The target is a Cyanovirin-N domain protein from Nostocales.

Target sequence: MKLPFRGFALLTIASSLLTINFGISLPAQAAISCEPGTVIYHPNNSLATCLLAQDMNVQVSSPVAGTSNFPCKAKSYILFDEKGQFTSCELSEKIQIRNGNLVETCPAEYRVKLAVSDKGVVSITCTPS

Starting minibinder sequence: SEAVERFKGYFVYYFRQLRQNGLLALEAARRAFRAAYLTVRDEPDRLLTEEEYAEMREFARRELAEGLEEQAREAQQ

The predicted pose of the binder on its target:
């Protein structure tokens, strides 16, 4: 690379080394973009809730239920439990919810709520906001 | 009611955090109310009544009043 700015090259190398040091594969959790000053933490310092700054797709995976995607709406509250697991948000677009053999539509601007059992079973509820 | 008592705990905790983040009392109370309400409403098997909701609003209103008084005192220092 032919960059004349030596500070840029040093930062690039250092960033690569730090990435290697923290190279434990993190889940594909997108960084949560919160409206400034709205972040609220649980007592254990995990994220409890914030007002989303932009639409965000939340991916939830379970060995039992597989992977689900929840398009969460900007300018609405997203909630997490004390274990850091996604629990609820307001939808930016409609989704299909499968509970057993039953499939239903949860409309945009409704809230989806997840409850996960001790056995890993995911229950999804759809309610007006 | 258990739901109202849980709400009060979440509201006070959230309100304090938002005030510490620099939000003025009115905005902090609005956001703490919505967040605490959703936290309780979205608990498993939770069904809230209009009376419980009214109690939650009244509690938040009293906390806001205290927060506004505190805010006014801070502004005079």
């Amino acid at each position: 690379m032919k960059l004349p700015f030596r500070g840029f090259a040093l930062l690039t190398i250092a960033s690569s080394l730090l990435t290697i040091n923290f190279g434990i594969s993190l889940p594909a959790q997108a960084a949560i973009s919160c409206e400034p000053g709205t972040v609220i933490y649980h007592p254990n310092n995990s994220l409890a809730t914030c007002l989303l700054a932009q639409d965000m797709n939340v991916q939830v995976s379970s060995p039992v239920a597989g992977t689900s995607n929840f398009p969460c709406k900007a300018k609405s509250y997203i909630l997490f439990d004390e274990k850091g697991q996604f629990t609820s948000c307001e939808l930016s677009e409609k989704i299909q919810i499968r509970n057993g053999n039953l499939v239903e539509t949860c409309p945009a601007e409704y809230r989806v709520k997840l409850a996960v059992s001790d056995k890993g079973v995911v229950s999804i509820t759809c309610t007006p906001s | 009611s258990e739901a109202v008592e849980r709400f009060k705990g979440y509201f006070v905790y959230y309100f304090r955090q938002l005030r510490q983040n620099g939000l003025l009392a009115l905005e902090a109370a609005r956001r703490a109310f919505r967040a605490a309400y959703l936290t309780v409403r979205d608990e498993p098997d939770r069904l809230l009544t209009e009376e419980e909701y009214a109690e939650m609003r009244e509690f938040a209103r009293r906390e806001l009043a205290e927060g506004l008084e505190e805010q006014a005192r801070e502004a005079q220092q």

All structures and binding effects described here are computed predictions, and none has been measured.

## Mutant 1: R41Y

The binder's R41, on helix 2, hydrogen-bonds to the backbone of target P128 and sits near the like charge of target R111. Replacing it with tyrosine is predicted to diminish binding sharply, so the starting design remains the incumbent, the best design so far. The mutant cannot be placed reliably on the target. Perhaps a rigid ring cannot reach the backbone as flexible arginine does.

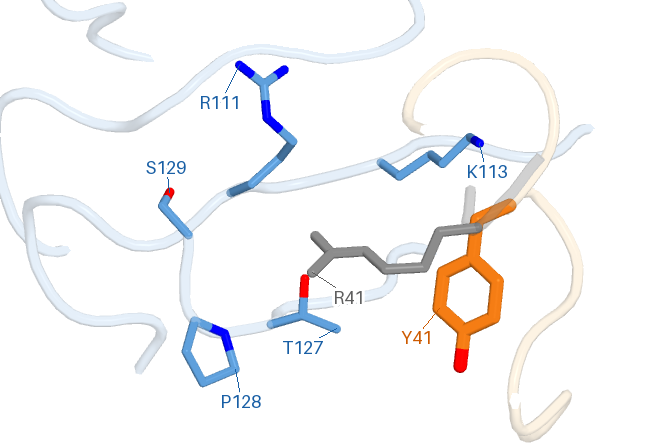
R41Y, with the old side chain in gray, the new one in orange, and target residues R111, K113, T127, P128 and S129 in blue. Here and below, any dashes link polar atoms that lie close in one sampled model; the discussion ignores those that don't recur across predictions.

## Mutant 2: T39F

T39F enlarges a helix 2 residue that only grazes target L79. The mutant is predicted to bind more weakly than the incumbent and is set aside. The ring rests against target H42, A48, T49 and L79, but other contacts disappear, including the hydrogen bond from binder N21 to the backbone of target V39. The added bulk may shift the rest of the interface.

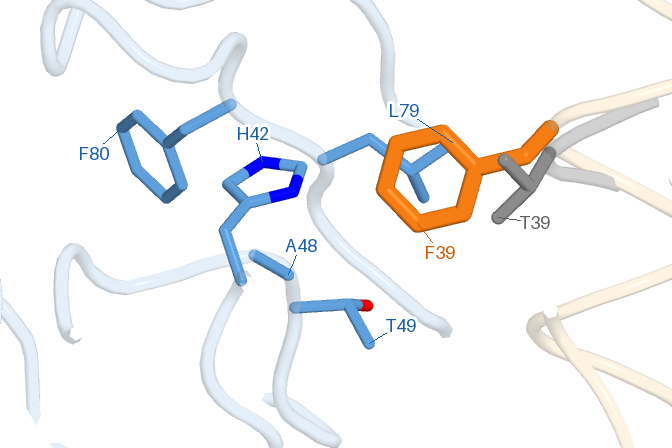
T39F beside target H42, A48, T49, L79 and F80.

## Mutant 3: D42Q

On helix 2, D42 hydrogen-bonds to target S88, lies against target S88 and K113, and forms a salt bridge with target R111. D42Q is predicted to destabilize the complex greatly, and the incumbent stays. Glutamine finds target L79, T87 and K113 but gives up S88 and R111. A short, negative side chain probably suits this positive patch better.

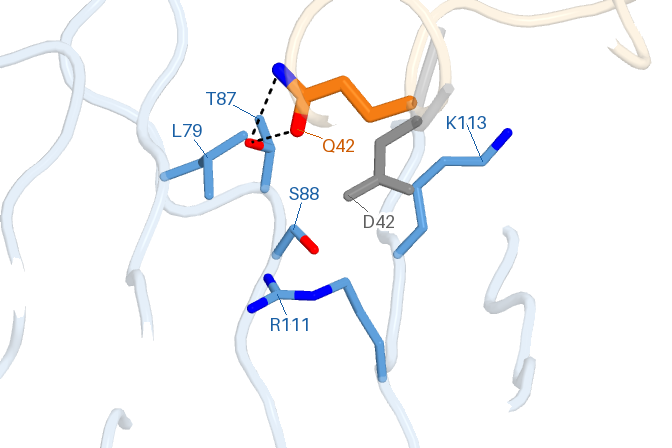
D42Q among target L79, T87, S88, R111 and K113.

## Mutant 4: Y37V

Y37V shrinks a helix 2 residue that has no lasting contact with the target. The replacement is predicted to boost binding, and this mutant becomes the incumbent.

Valine makes no lasting contact either. Elsewhere, binder Y13 gains a hydrogen bond to the backbone of target Y41, and binder L38 reaches target L79. Binder D42 loses its packing against target S88 and its salt bridge with target R111, so that bridge appears dispensable. The benefit is probably indirect, perhaps a change in how the helices settle.

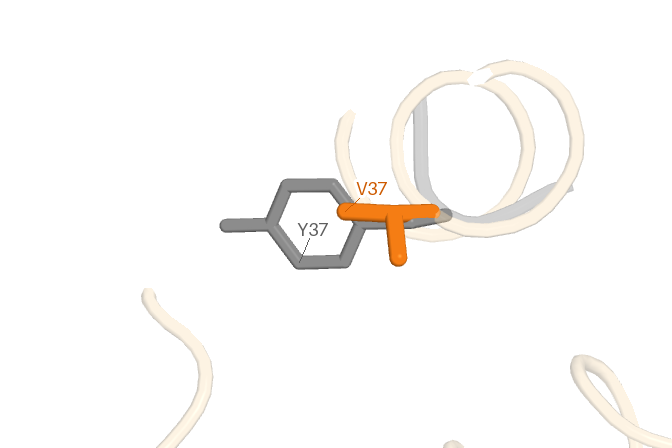
Y37V, with no target residue near enough to show.

## Mutant 5: D45N

D45, in a binder loop, forms a salt bridge with target K113. With asparagine there, the binder is predicted to bind more weakly, so aspartate is kept. N45 loses the bridge and only brushes target T125. Because the two side chains are similar in size, the missing charge is the likely cause.

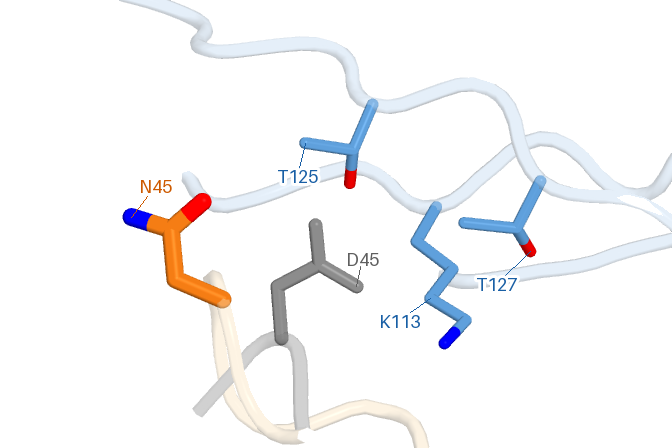
D45N near target K113, T125 and T127.

## Mutant 6: Q17Y

Q17, on helix 1, lies against target I40 and hydrogen-bonds to the backbone of target Y41. Tyrosine in its place is predicted to diminish binding severely, and the incumbent holds. No dependable bound arrangement emerges, so contacts cannot be compared. A plausible reading is that the ring cannot reproduce the geometry of glutamine's hydrogen bond.

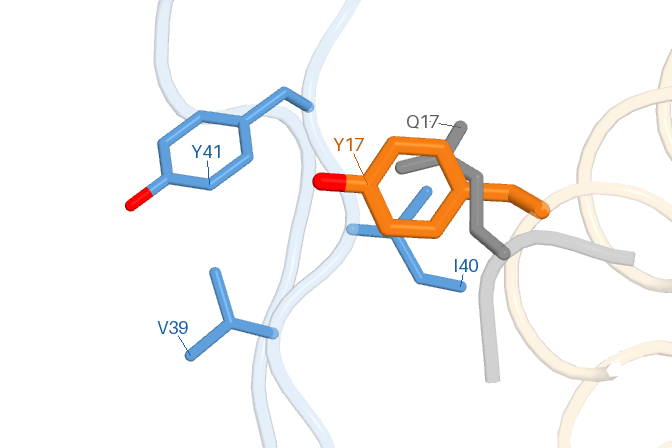
Q17Y alongside target V39, I40 and Y41.

## Mutant 7: L23N

L23N puts a polar side chain at a binder loop position that rests against target G37. Predicted binding is essentially unchanged, and the incumbent keeps leucine. N23 hydrogen-bonds to the G37 backbone, while binder N21 loses its own bond to that residue. One interaction seems simply to take the place of another.

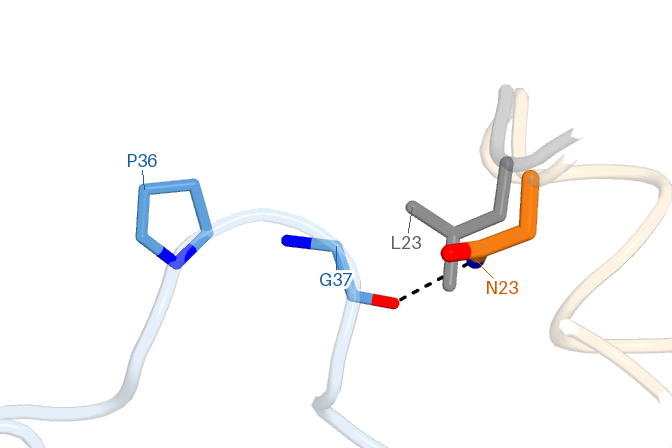
L23N next to target P36 and G37.

## Mutant 8: L18K

The helix 1 residue L18 nestles against target T38 and I40, and this mutant replaces it with lysine. It is predicted to bind far more weakly and is dropped. K18 has no persistent target contact, and the binder sits differently on the target. Burying a charge against this largely nonpolar spot is probably too costly.

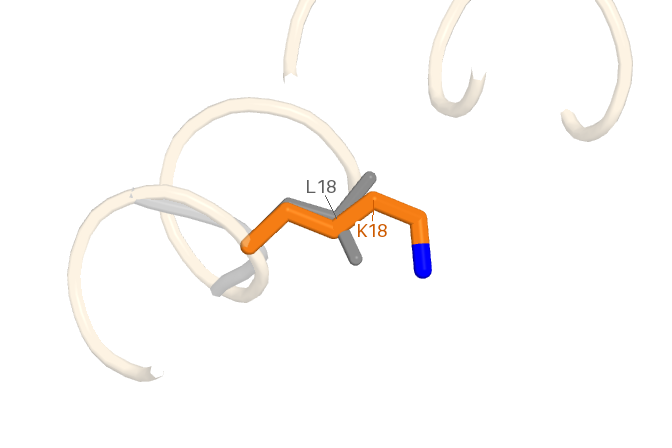
L18K, with the old binder overlaid on the new pose and no target residue close enough to draw.

## Mutant 9: L38F

From helix 2, L38 contacts target Y77, L79 and R111. L38F is predicted to destabilize the complex severely, leaving the incumbent in place. The mutant's position on the target is uncertain. Both side chains are hydrophobic, so shape is the likelier problem: a broad, flat ring may not fit where leucine does.

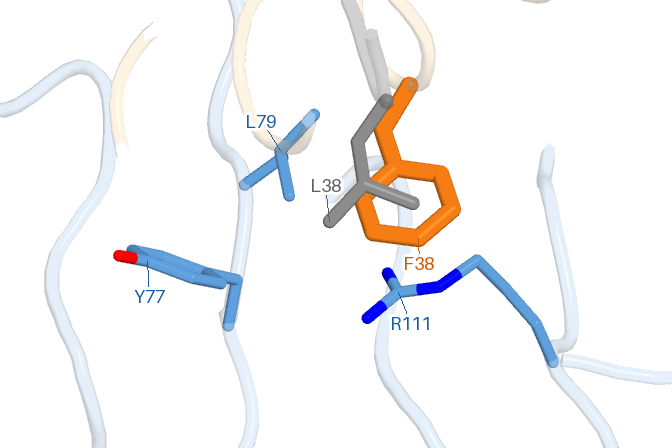
L38F with target Y77, L79 and R111.

## Mutant 10: R31H

R31H changes a helix 2 residue that leans on target T38. This mutant is predicted to bind more tightly and takes over as the incumbent, carrying Y37V with it. Histidine preserves the T38 contact and adds a hydrogen bond to target Y77. Its compact ring seems to hold a polar nitrogen at a suitable distance from the tyrosine.

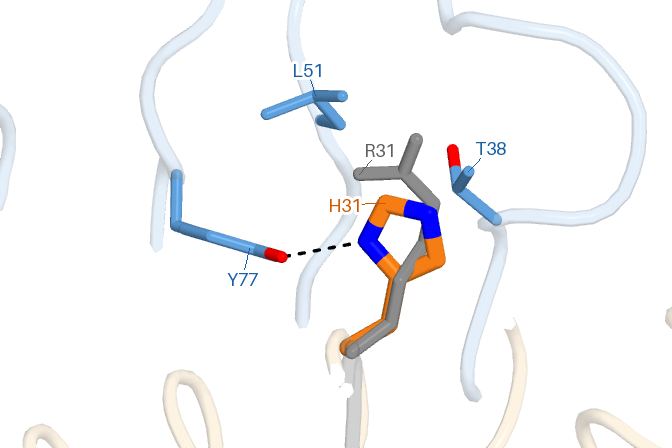
R31H beside target T38, L51 and Y77.

## Mutant 11: N21I

On helix 1, N21 touches target G37 and hydrogen-bonds to the backbone of target G37 and V39. Isoleucine here is predicted to diminish binding greatly, so asparagine stays. I21 still touches G37, but its side chain can form neither hydrogen bond. It probably covers polar backbone groups without offering them a partner.

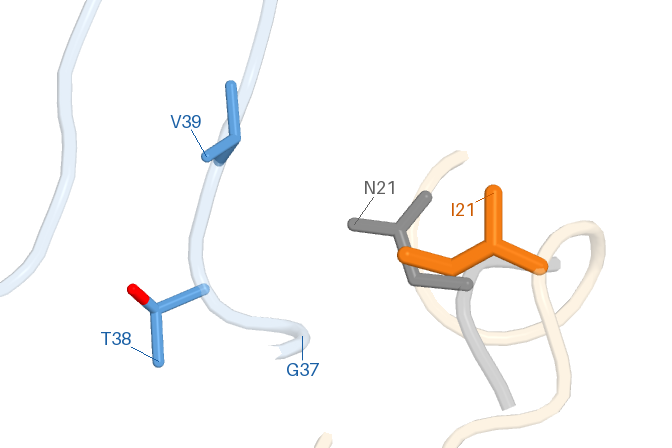
N21I against target G37, T38 and V39.

## Mutant 12: L38P

L38P places proline in helix 2, where leucine meets target Y77, L79 and R111. The mutant is predicted to bind more weakly and is not carried forward. P38 retains L79 and R111 and adds a backbone hydrogen bond to target K113, but loses Y77. Binder R34 and A35 gain contacts, while binder H31 loses its packing against target T38. Proline may fill the site less well than leucine and distort the helix too.

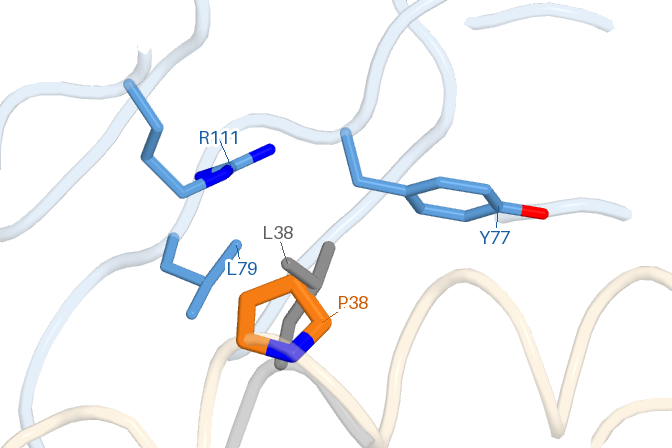
L38P with target Y77, L79 and R111.

## Mutant 13: R34E

R34, on helix 2, lies against target Y77 and near the positive charge of target R111. Reversing its charge with R34E leaves predicted binding about the same, and the incumbent is retained. Glutamate keeps the Y77 contact and removes the like-charge pairing, which suggests that this repulsion costs little.

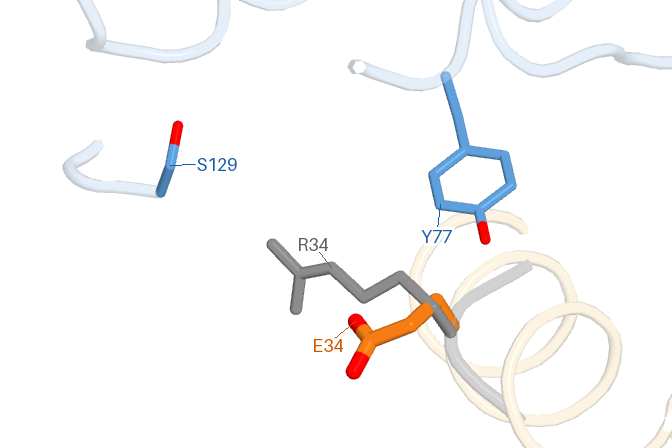
R34E near target Y77 and S129.

## Mutant 14: R62E

R62E reverses a charge on helix 3, at a position with no sustained target contact. The replacement is predicted to have no appreciable effect on binding and is not adopted. Glutamate likewise stays out of the interface, which probably explains the tolerance.

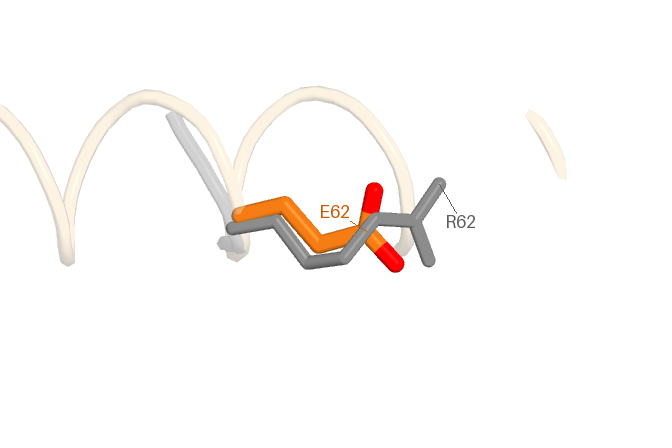
R62E, with no target residue within drawing range.

## Mutant 15: H31F

The incumbent's H31, on helix 2, touches target T38 and hydrogen-bonds to target Y77. Exchanging it for phenylalanine is predicted to destabilize the complex greatly, so histidine remains. F31 contacts target T38, L51 and Y77 but has no hydrogen bond. Arginine lacks that bond too, so phenylalanine's wide, wholly nonpolar ring may carry a cost of its own.

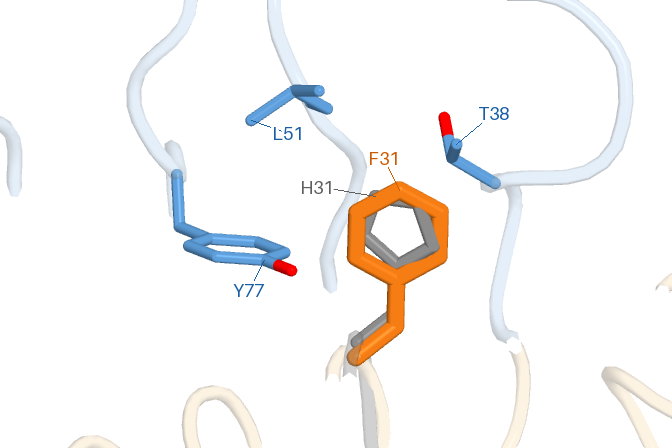
H31F beside target T38, L51 and Y77.

## Mutant 16: Q17Y

Q17Y returns, now in a binder that carries H31. The helix 1 glutamine still contacts target I40 and bonds to the backbone of target Y41. Once again the mutant is predicted to bind much more weakly, and the incumbent stands.

Y17 keeps the I40 contact but loses the hydrogen bond, and binder N21 loses its hold on target G37 and V39. The larger ring may push this end of the helix away from the target loop.

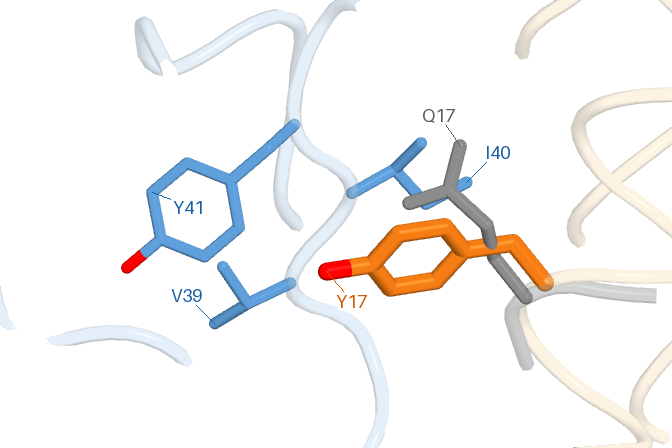
Q17Y alongside target V39, I40 and Y41.

## Mutant 17: P44L

P44 sits at the end of helix 2 and makes no regular contact with the target. P44L is predicted to stabilize the complex, making this mutant the incumbent. Leucine does not engage the target either, but binder L47, in the following loop, now rests on target T127. Removing proline's backbone constraint may let that loop settle closer.

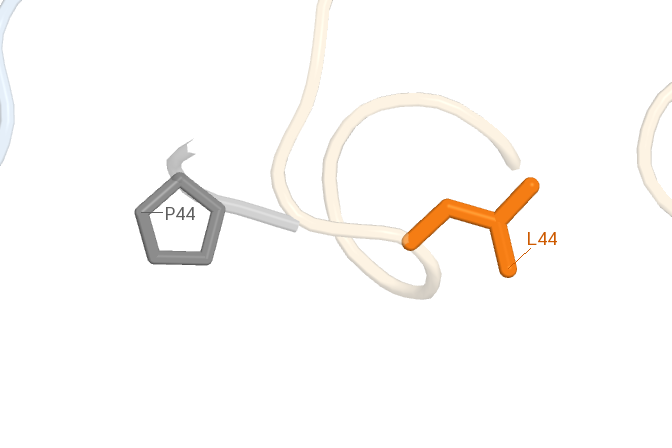
P44L, with the old binder overlaid on the new pose and no target residue near enough to show.

## Mutant 18: R30E

R30E reverses the charge of a helix 2 residue that only skims target Y77. Binding is predicted to stay about level, and the incumbent keeps arginine. Glutamate skims Y77 just as lightly, so charge seems to matter little at this edge of the interface.

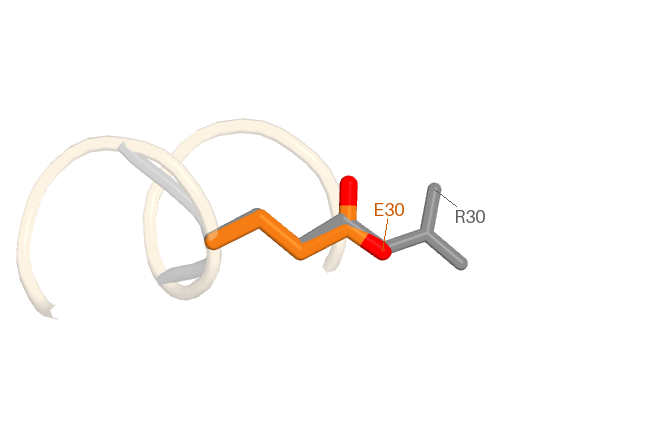
R30E, with no target residue close enough to draw.

## What the predictions favor

The best design overall is mutant 17, which combines Y37V, R31H and P44L. It is predicted to bind far more tightly than the starting design, and its interface is modelled with confidence.

Final sequence: SEAVERFKGYFVYYFRQLRQNGLLALEAARHAFRAAVLTVRDELDRLLTEEEYAEMREFARRELAEGLEEQAREAQQ

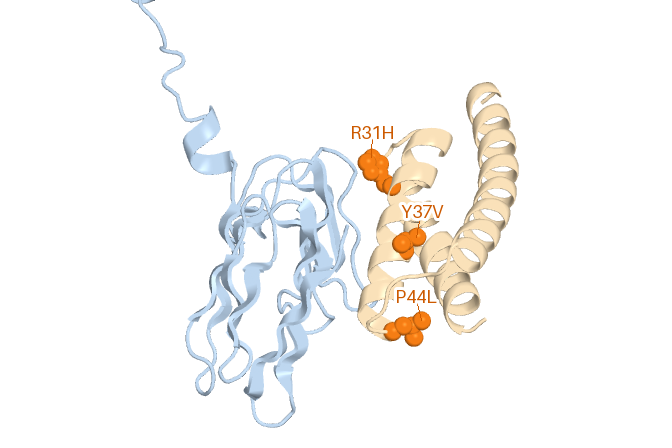
The whole final complex, with the target in pale blue, the binder in pale orange and the side chains that differ from the start as orange spheres.

Along the target loop from G37 to P43, the predictions favor a mix of backbone hydrogen bonds and nonpolar packing. The amides of binder Q17 and N21 supply hydrogen bonds, while L18 covers target T38 and I40. Binder Y13 and Y14 also contact this loop, though neither is varied here.

On helix 2, the favored residues are a compact hydrogen-bonding histidine at 31 for target Y77, and leucine at 38 for target Y77, L79 and R111. Further along, the preference is for arginine at 41 to reach target T127 and P128, and for aspartates at 42 and loop position 45 around target S88 and K113. Valine at binder position 37 and leucine at 44 appear to help indirectly, and binder positions 23, 30, 34 and 62 tolerate the replacements tried.

The predictions argue against bulky aromatics at binder positions 17, 31, 38, 39 and 41, even where they add contacts. They also disfavor lysine at 18, a nonpolar side chain at 21, proline at 38, and neutral amides in place of the aspartates at 42 and 45.